# A minibinder meets nuclear transport factor 2

The surface our minibinder covers on nuclear transport factor 2 from Halieaceae is a patchwork of loops, short strand segments, one side of a helix and the C-terminal tail. Against it, the 70-residue binder lays a sheet of four strands.

Target sequence: MDYAKAAAAVQQYMDGLTGEDVSVIVDLYADDAQIEDPIGSDIVSGREAITQFYGGVLANIKGAELSGPIRVAANEVAFPFQITIGAGDAPMYMDIIDVFKFNDEGKVVLMRAFWGPENTRS

Starting binder: GSDYEISDEAIEEFLRKNAPPDMELARAVQSSSGGKAYVMLVVQSKLNPNHIIIYIIDEDGNEHPELEFR

The predicted pose of the binder on its target:
Amino acid sequence: MDYAKAAAAVQQYMDGLTGEDVSVIVDLYADDAQIEDPIGSDIVSGREAITQFYGGVLANIKGAELSGPIRVAANEVAFPFQITIGAGDAPMYMDIIDVFKFNDEGKVVLMRAFWGPENTRS
Amino acid sequence: GSDYEISDEAIEEFLRKNAPPDMELARAVQSSSGGKAYVMLVVQSKLNPNHIIIYIIDEDGNEHPELEFR
């Protein structure tokens, strides 16, 4: 996977989360893609389920930004980021590592998200 | 409140009324803005630990939209 293409996909993800635009996020995914978020949860599979998943996420967050460098190996990118959660202007955050696995067309076929209760903070 | 924190008693009462009975509190994150207290409540199912709900409530008892992961 080309580093520049992976970085562009990650930035599109951050932009979609921050802009509350489900279509920007879903555009990253292959039609038959899968999400495991967090690791160990039920698999979200296919475009309709993924659209509903991000609709729920975007209703409840205020933004997202990378918290460190991305890592690209083979056809996968791992990246650390934080999402801003909350009501009003109260600072509340969730720290996450995601991994995208890409197909040969550069679409995400598997997304795995690493976080748990200890990764929430103010 | 003026104390910028939501009490343990208020948190317990909220979860008793609103959370599914298999949930337990895994983490509470206190925060404030504009002199108003907020708490993020991360609850986790005793039956399926990958089932997580995140509630946000303010000091007036108002609920904000929640996140749920199964």

Every structure and binding outcome here comes from a prediction model, with nothing measured in the lab.

At the outset, binder strand 1 runs along the target's tail, P117 to S122, and on toward D89 to M92. Strands 2 and 3 contact target M92 and W115, among others. Strand 4 passes target N60 and ends with binder F69 among target D37, P38, F53 and W115.

Each variant is built on, and compared with, the best design so far, which we call the template. Mutations always refer to the binder.

## Around the target's M92

Problem: Is the G34K variant predicted to hold onto the target as well as the template does?

Solution: Yes, about as well. The loop glycine has no steady contact, while lysine forms a salt bridge with target D89. Exposed charge pairs compete with water, which may explain why this one adds so little. The template stays.

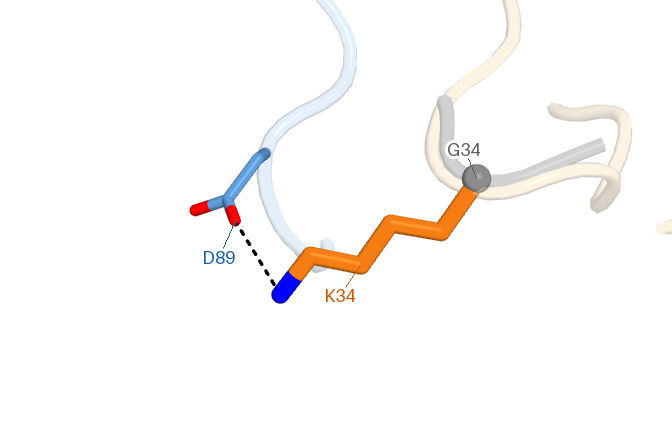
G34K beside target D89, with the old side chain in gray, the new one in orange and target residues in blue. Here and below, any dashes link polar atoms that lie close in one sampled model; the description keeps to bonds found in a majority of the models.

Problem: Is predicted binding lost with V39W?

Solution: Yes, it declines. Valine and tryptophan alike only graze target M92, so the extra bulk seems to act indirectly. Binder I54 trades target W115 for M94, and binder V29 leaves T120, though binder L67 gains I85. We keep valine.

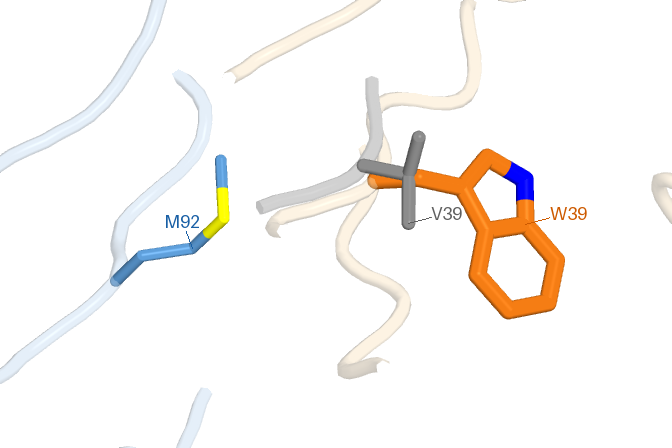
V39W and target M92.

Problem: What does M40Y do to the modelled interaction?

Solution: It loosens it. On strand 2, methionine lies against target M92 and T120. Tyrosine keeps M92, reaches I85, G86 and P91, and hydrogen-bonds to the A90 backbone, but gives up T120. Binder R27, S31 and I54 also lose packing, so the rigid ring may fit at its neighbors' expense. Methionine stays.

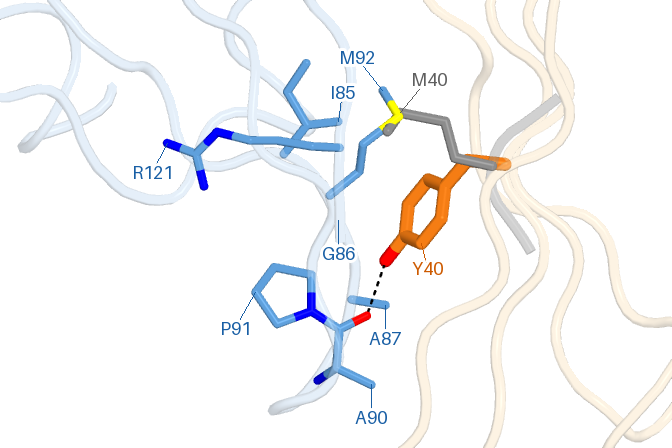
M40Y with target I85, G86, A90, P91 and M92.

## The target's tail and the patch at W115

Problem: How does predicted affinity change with R27M and V29F?

Solution: It falls sharply, and the model cannot place the binder reliably. In the template, R27 hydrogen-bonds to the side chain and backbone of target T120 and pairs with E118, while V29 rests on T120 to S122. Methionine cannot reproduce those polar bonds, and phenylalanine may crowd the tail. Either could be responsible, and both are dropped.

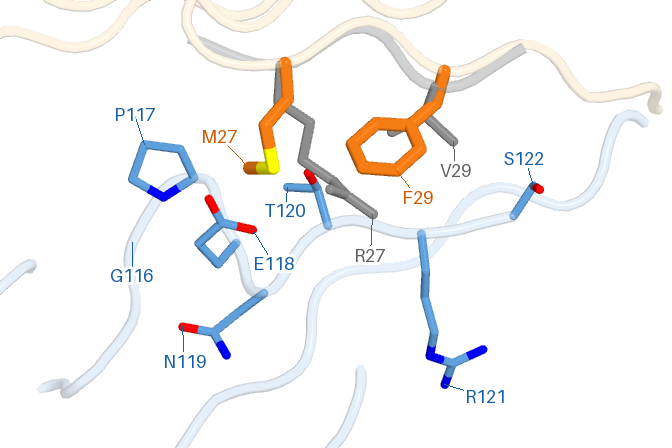
R27M and V29F, overlaid on the template's pose, near target P117 to S122.

Problem: Would we expect F69V to bind less well than the template?

Solution: Yes, weaker binding is expected. Phenylalanine spans target D37, P38, F53 and W115, whereas valine reaches only P38 and W115. Binder I56 also loses target I85. Both side chains are hydrophobic, so the ring's size and shape probably matter. F69 stays.

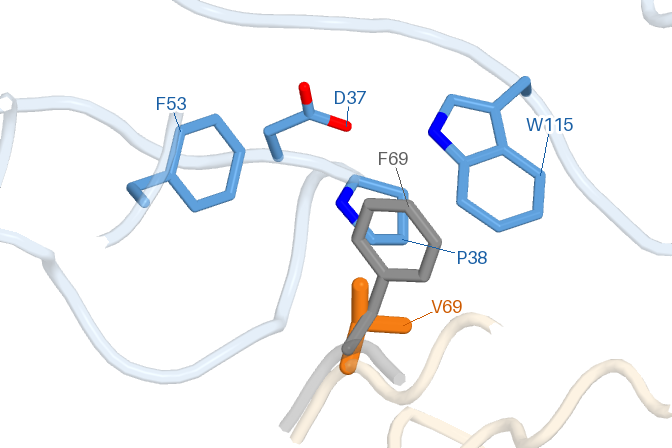
F69V among target D37, P38, F53 and W115.

Problem: With V29Y and F69T, does the modelled binder hold on as well as before?

Solution: No, it holds on less well. Tyrosine keeps valine's tail contacts, adds target M92 and hydrogen-bonds to T120, but threonine makes no lasting contact where the ring sat. The pose shifts, and binder R27 loses its E118 salt bridge and part of its hold on T120. Losing F69 is a plausible cause, though the pair is not separated. Neither is kept.

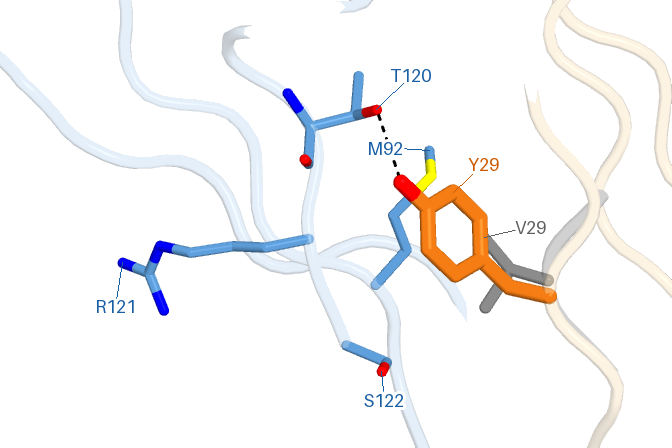
V29Y with target M92 and T120 to S122, the old binder overlaid on the new pose.

Problem: Is predicted binding lost with R27S, V29D, S33P and K36E?

Solution: Yes, it declines steeply, leaving no trustworthy pose. Besides shortening R27, this set puts a charge at V29's packing site and a proline in strand 1, where S33 touches target D89 and A90. K36 has no steady contact to lose. Several explanations are possible, and the template stands.

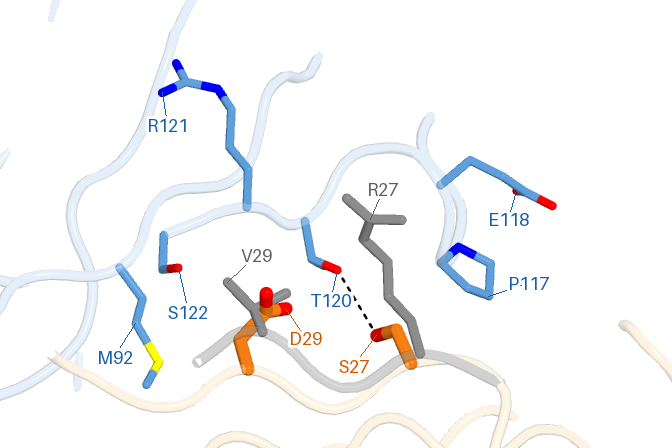
V29D and R27S near target M92, P117, E118 and T120 to S122.

Problem: What do R27V and L67I do to the modelled interaction?

Solution: They loosen it greatly. Valine still touches target P117 but forms neither the T120 hydrogen bonds nor the E118 salt bridge. On strand 4, isoleucine keeps target N60 but misses V57, which leucine reaches. Both edges of the sheet lose contacts, so we cannot blame just one. Both mutations are discarded.

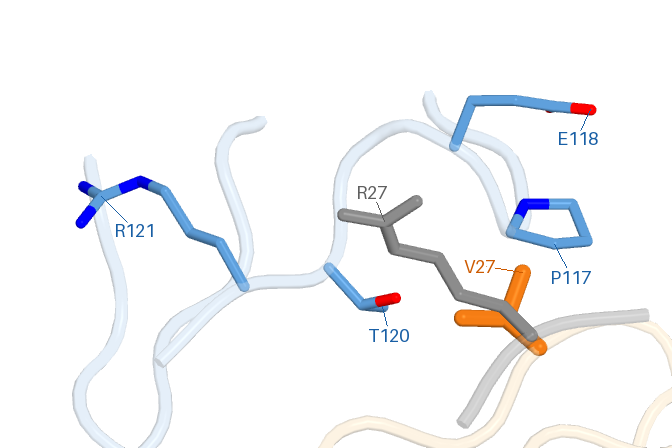
R27V with target P117, E118, T120 and R121.

## Across the binder's sheet

Problem: How does predicted affinity respond to S31I, S33I, H64M and L67N?

Solution: It falls a long way, with no dependable pose to inspect. Isoleucine lacks the hydroxyl that lets S31 bond to the target's P91 backbone, and asparagine is a polar substitute for L67 against target V57. The changes at S33, beside target D89, and H64, beside A87, could also contribute. None is kept.

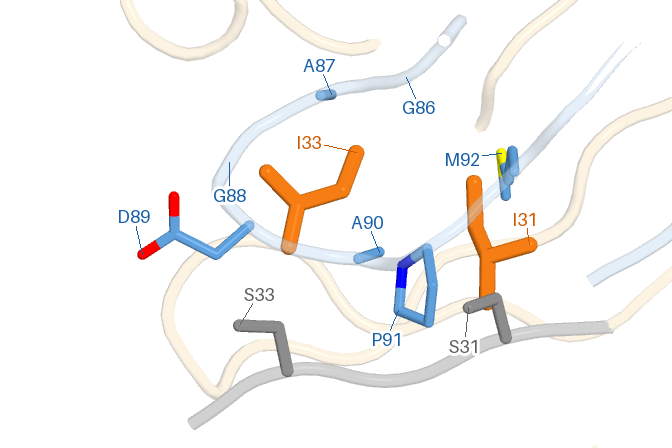
S31I and S33I, overlaid on the template's pose, near target G86 to M92.

Problem: Would we expect R27L with L67R to bind less well than the template?

Solution: Yes, much weaker binding is expected, and the binder's placement becomes uncertain. The swap puts a hydrophobic residue by the target's polar T120 and E118, and a charged one by its hydrophobic V57. Each looks like a chemical mismatch, and the template stays.

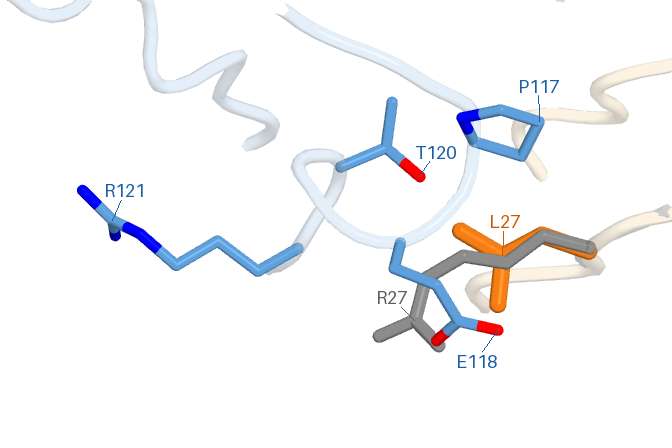
R27L, overlaid on the template's pose, near target P117, E118 and T120.

Problem: Is the S31I, Q44T, I56Y and F69I variant predicted to hold on as well as before?

Solution: No, far less well, and no convincing pose emerges. It removes the S31 hydroxyl and the F69 ring, and enlarges I56, which sits against target I85, G86 and M92. Q44 only brushes target P117. The effects cannot be untangled, and all are dropped.

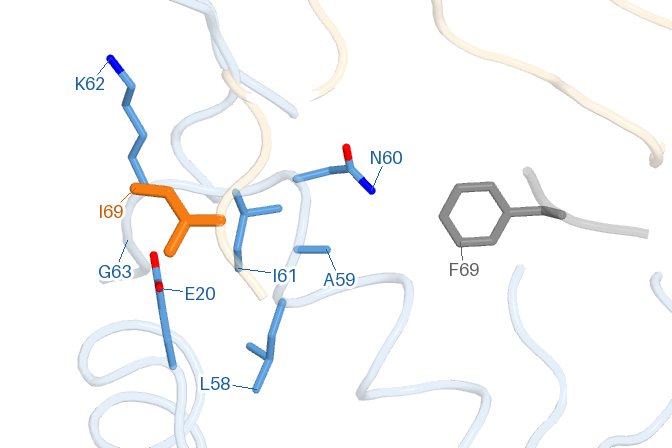
F69I, overlaid on the template's pose, with target E20 and L58 to G63.

Problem: Is predicted binding lost with S31F, M40W, H64M and F69H?

Solution: Yes, it drops heavily, and the model settles on no reliable arrangement. Large rings replace S31 and M40, both already against target M92, so crowding is plausible. Position 69 also becomes more polar, and H64's neighbor A87 on the target is offered a methionine. The template is unchanged.

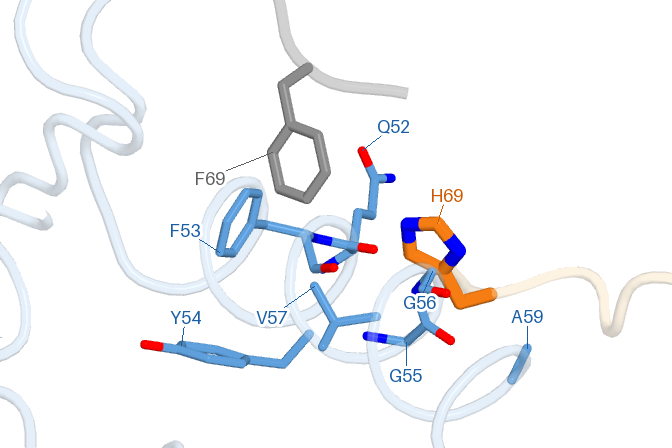
F69H, overlaid on the template's pose, with target Q52 to V57 and A59.

## Strand 4 and the nearby loops

Problem: What does H64L do to the modelled interaction?

Solution: It tightens it. Histidine and leucine both rest on target A87, whose methyl group may prefer a nonpolar partner. Elsewhere, binder R27 bonds to the target's P117 backbone, I54 gains M94 and P65 gains A59, while I56 loses G86 and M92. The benefit could partly reflect this resettling. H64L joins the template.

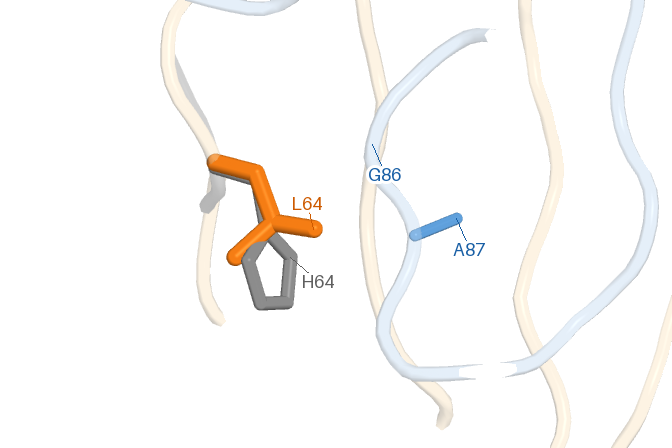
H64L with target G86 and A87.

Problem: How does predicted affinity change with P65Q?

Solution: It falls. Proline lies against target A59 and N60, with a backbone hydrogen bond to N60. Glutamine keeps only the N60 packing and bonds instead to the G86 backbone. Binder M40 and I56 gain contacts, while L67 loses target V57. These exchanges give no clear cause for the decline. Proline stays.

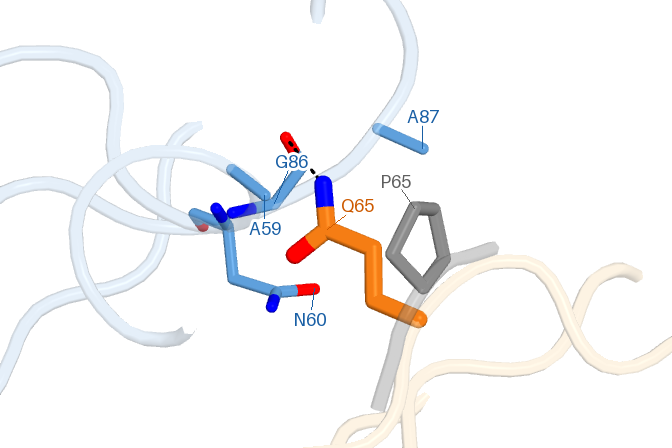
P65Q with target A59, N60, G86 and A87.

Problem: Would we expect N50A with P65A to bind less well than the template?

Solution: No, better binding is expected. In its loop, A50 gives up asparagine's hydrogen bond to the target's G40 backbone but nestles against both G40 and S41. A65 only skims target N60 and G86, and binder I56 regains M92. Binder L67 again loses V57, so that loss alone is unlikely to explain P65Q. Both alanines enter the template, sharing the credit.

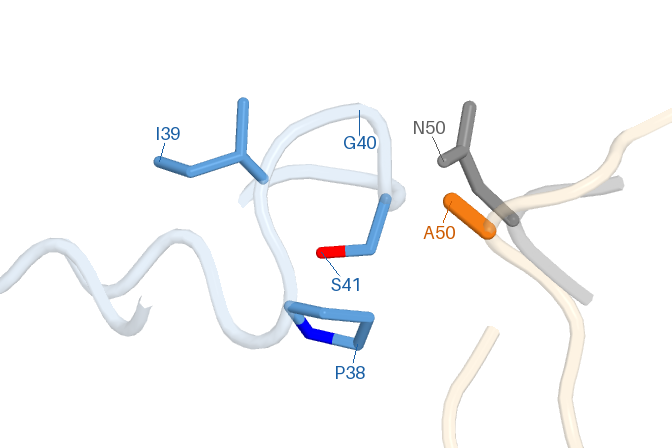
N50A with target P38 to S41.

## The edges of the sheet

Problem: With R27I and F69V, does the modelled binder hold on as well as before?

Solution: No, it holds on far less well and has no credible pose. Isoleucine cannot supply R27's polar bonds to the tail, and valine replaces a ring now touching target P38, F53, V57 and W115. F69V alone lowered predicted binding earlier, so it probably contributes. Neither is kept.

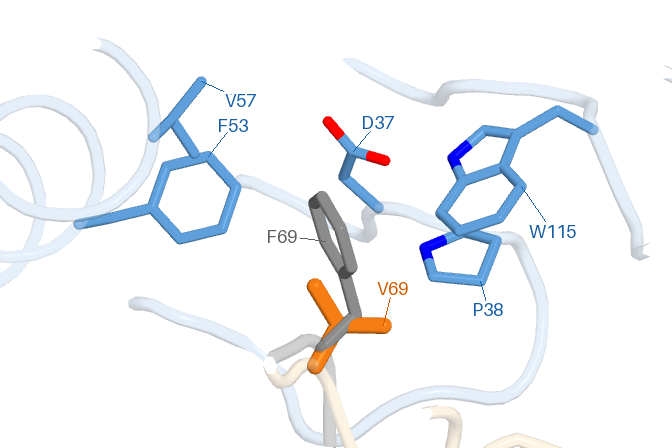
F69V near target D37, P38, F53, V57 and W115.

Problem: Is predicted binding lost with S31L, M40A, N48T and A65D?

Solution: Yes, by a wide margin. L31 packs against target P91, M92 and S122 but loses serine's hydrogen bond to P91. A40 keeps M92 but falls short of T120. T48 loses a faint touch on target G40, while D65 gains a hydrogen bond to N60. The losses around M92 and T120 may outweigh the gains. The template stands.

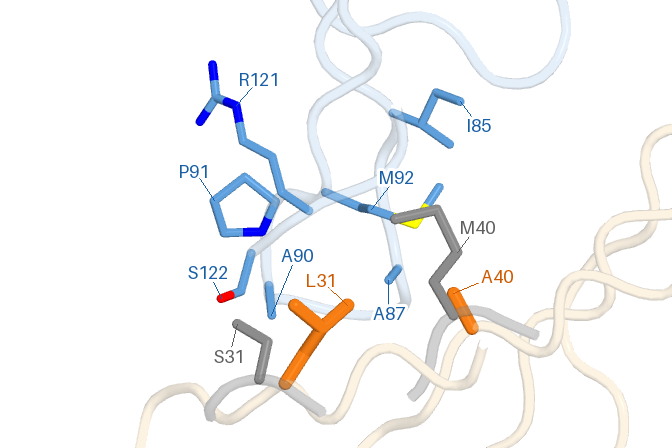
S31L and M40A with target I85, A90, P91, M92 and S122.

Problem: What do R27S and A50L do to the modelled interaction?

Solution: They loosen it greatly. Serine keeps target P117 and the hydrogen bond to T120's side chain, but loses the T120 backbone bond and the E118 salt bridge. Leucine touches target G40 without alanine's S41 contact, and binder F69 loses V57. Either mutation could be at fault, and both are dropped.

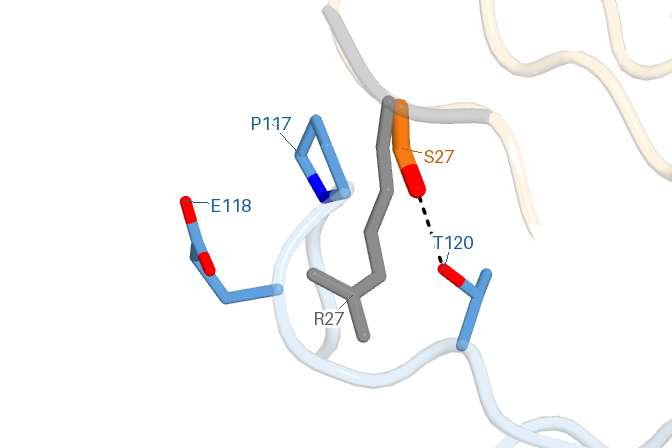
R27S with target P117, E118 and T120.

Problem: How does predicted affinity change with R27N, N48K, I56V and E66R?

Solution: It rises. N27 gives up the E118 salt bridge, yet its amide bonds to the backbones of target P117 and T120 and to T120's side chain. This suggests hydrogen bonding matters more here than charge. K48, replacing an asparagine that barely reaches the target, lies against S41 and pairs with D42. V56 loses target I85 but keeps A87 and M92, and R66 preserves the backbone bond to N60. No mutation is isolated, and all four are carried forward.

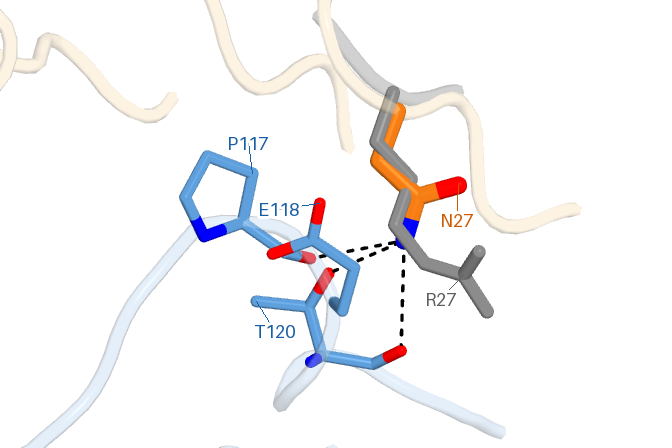
R27N with target P117, E118 and T120.

## What this target wants

That variant is the best design overall, with a confidently modelled interface and far better predicted binding than the start. It carries R27N, N48K, N50A, I56V, H64L, P65A and E66R.

Final binder: GSDYEISDEAIEEFLRKNAPPDMELANAVQSSSGGKAYVMLVVQSKLKPAHIIIYVIDEDGNELARLEFR

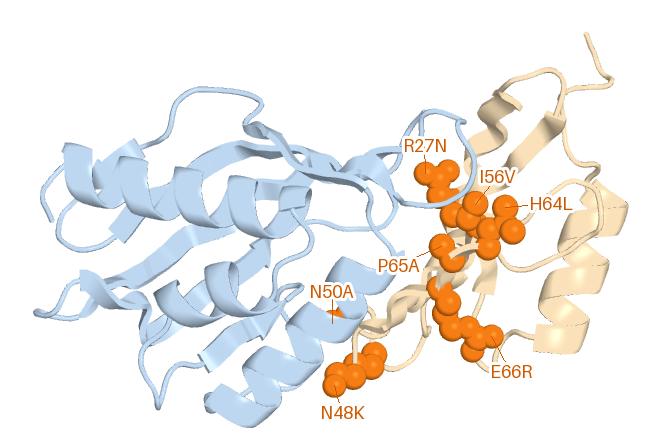
The final complex, with the target in pale blue, the binder in pale orange and side chains that differ from the start as orange spheres.

At binder position 27, the predictions favor a side chain that hydrogen-bonds to the target's tail, including the T120 backbone, as asparagine and arginine do. Variants with a hydrophobic residue or serine there all fare much worse, though always alongside other mutations. At position 69 they favor phenylalanine against target P38, F53 and W115.

Between these anchors, the predictions favor modest packing residues: binder V29 on the tail, flexible M40 and small S31 by target M92, and I52 and I54 on W115. Along strand 4 they favor leucine at 64, which helps on its own, and retaining L67 against target V57. A50 and K48 appear to suit the target's G40 to D42 loop, although each arrives as part of a group.

The predictions argue against bulky rings at binder positions 39 and 40, shrinking F69, and stripping the hydrogen bonds from 27 or 31. A new salt bridge or hydrogen bond is no guarantee of a gain, especially when existing contacts are lost to make it.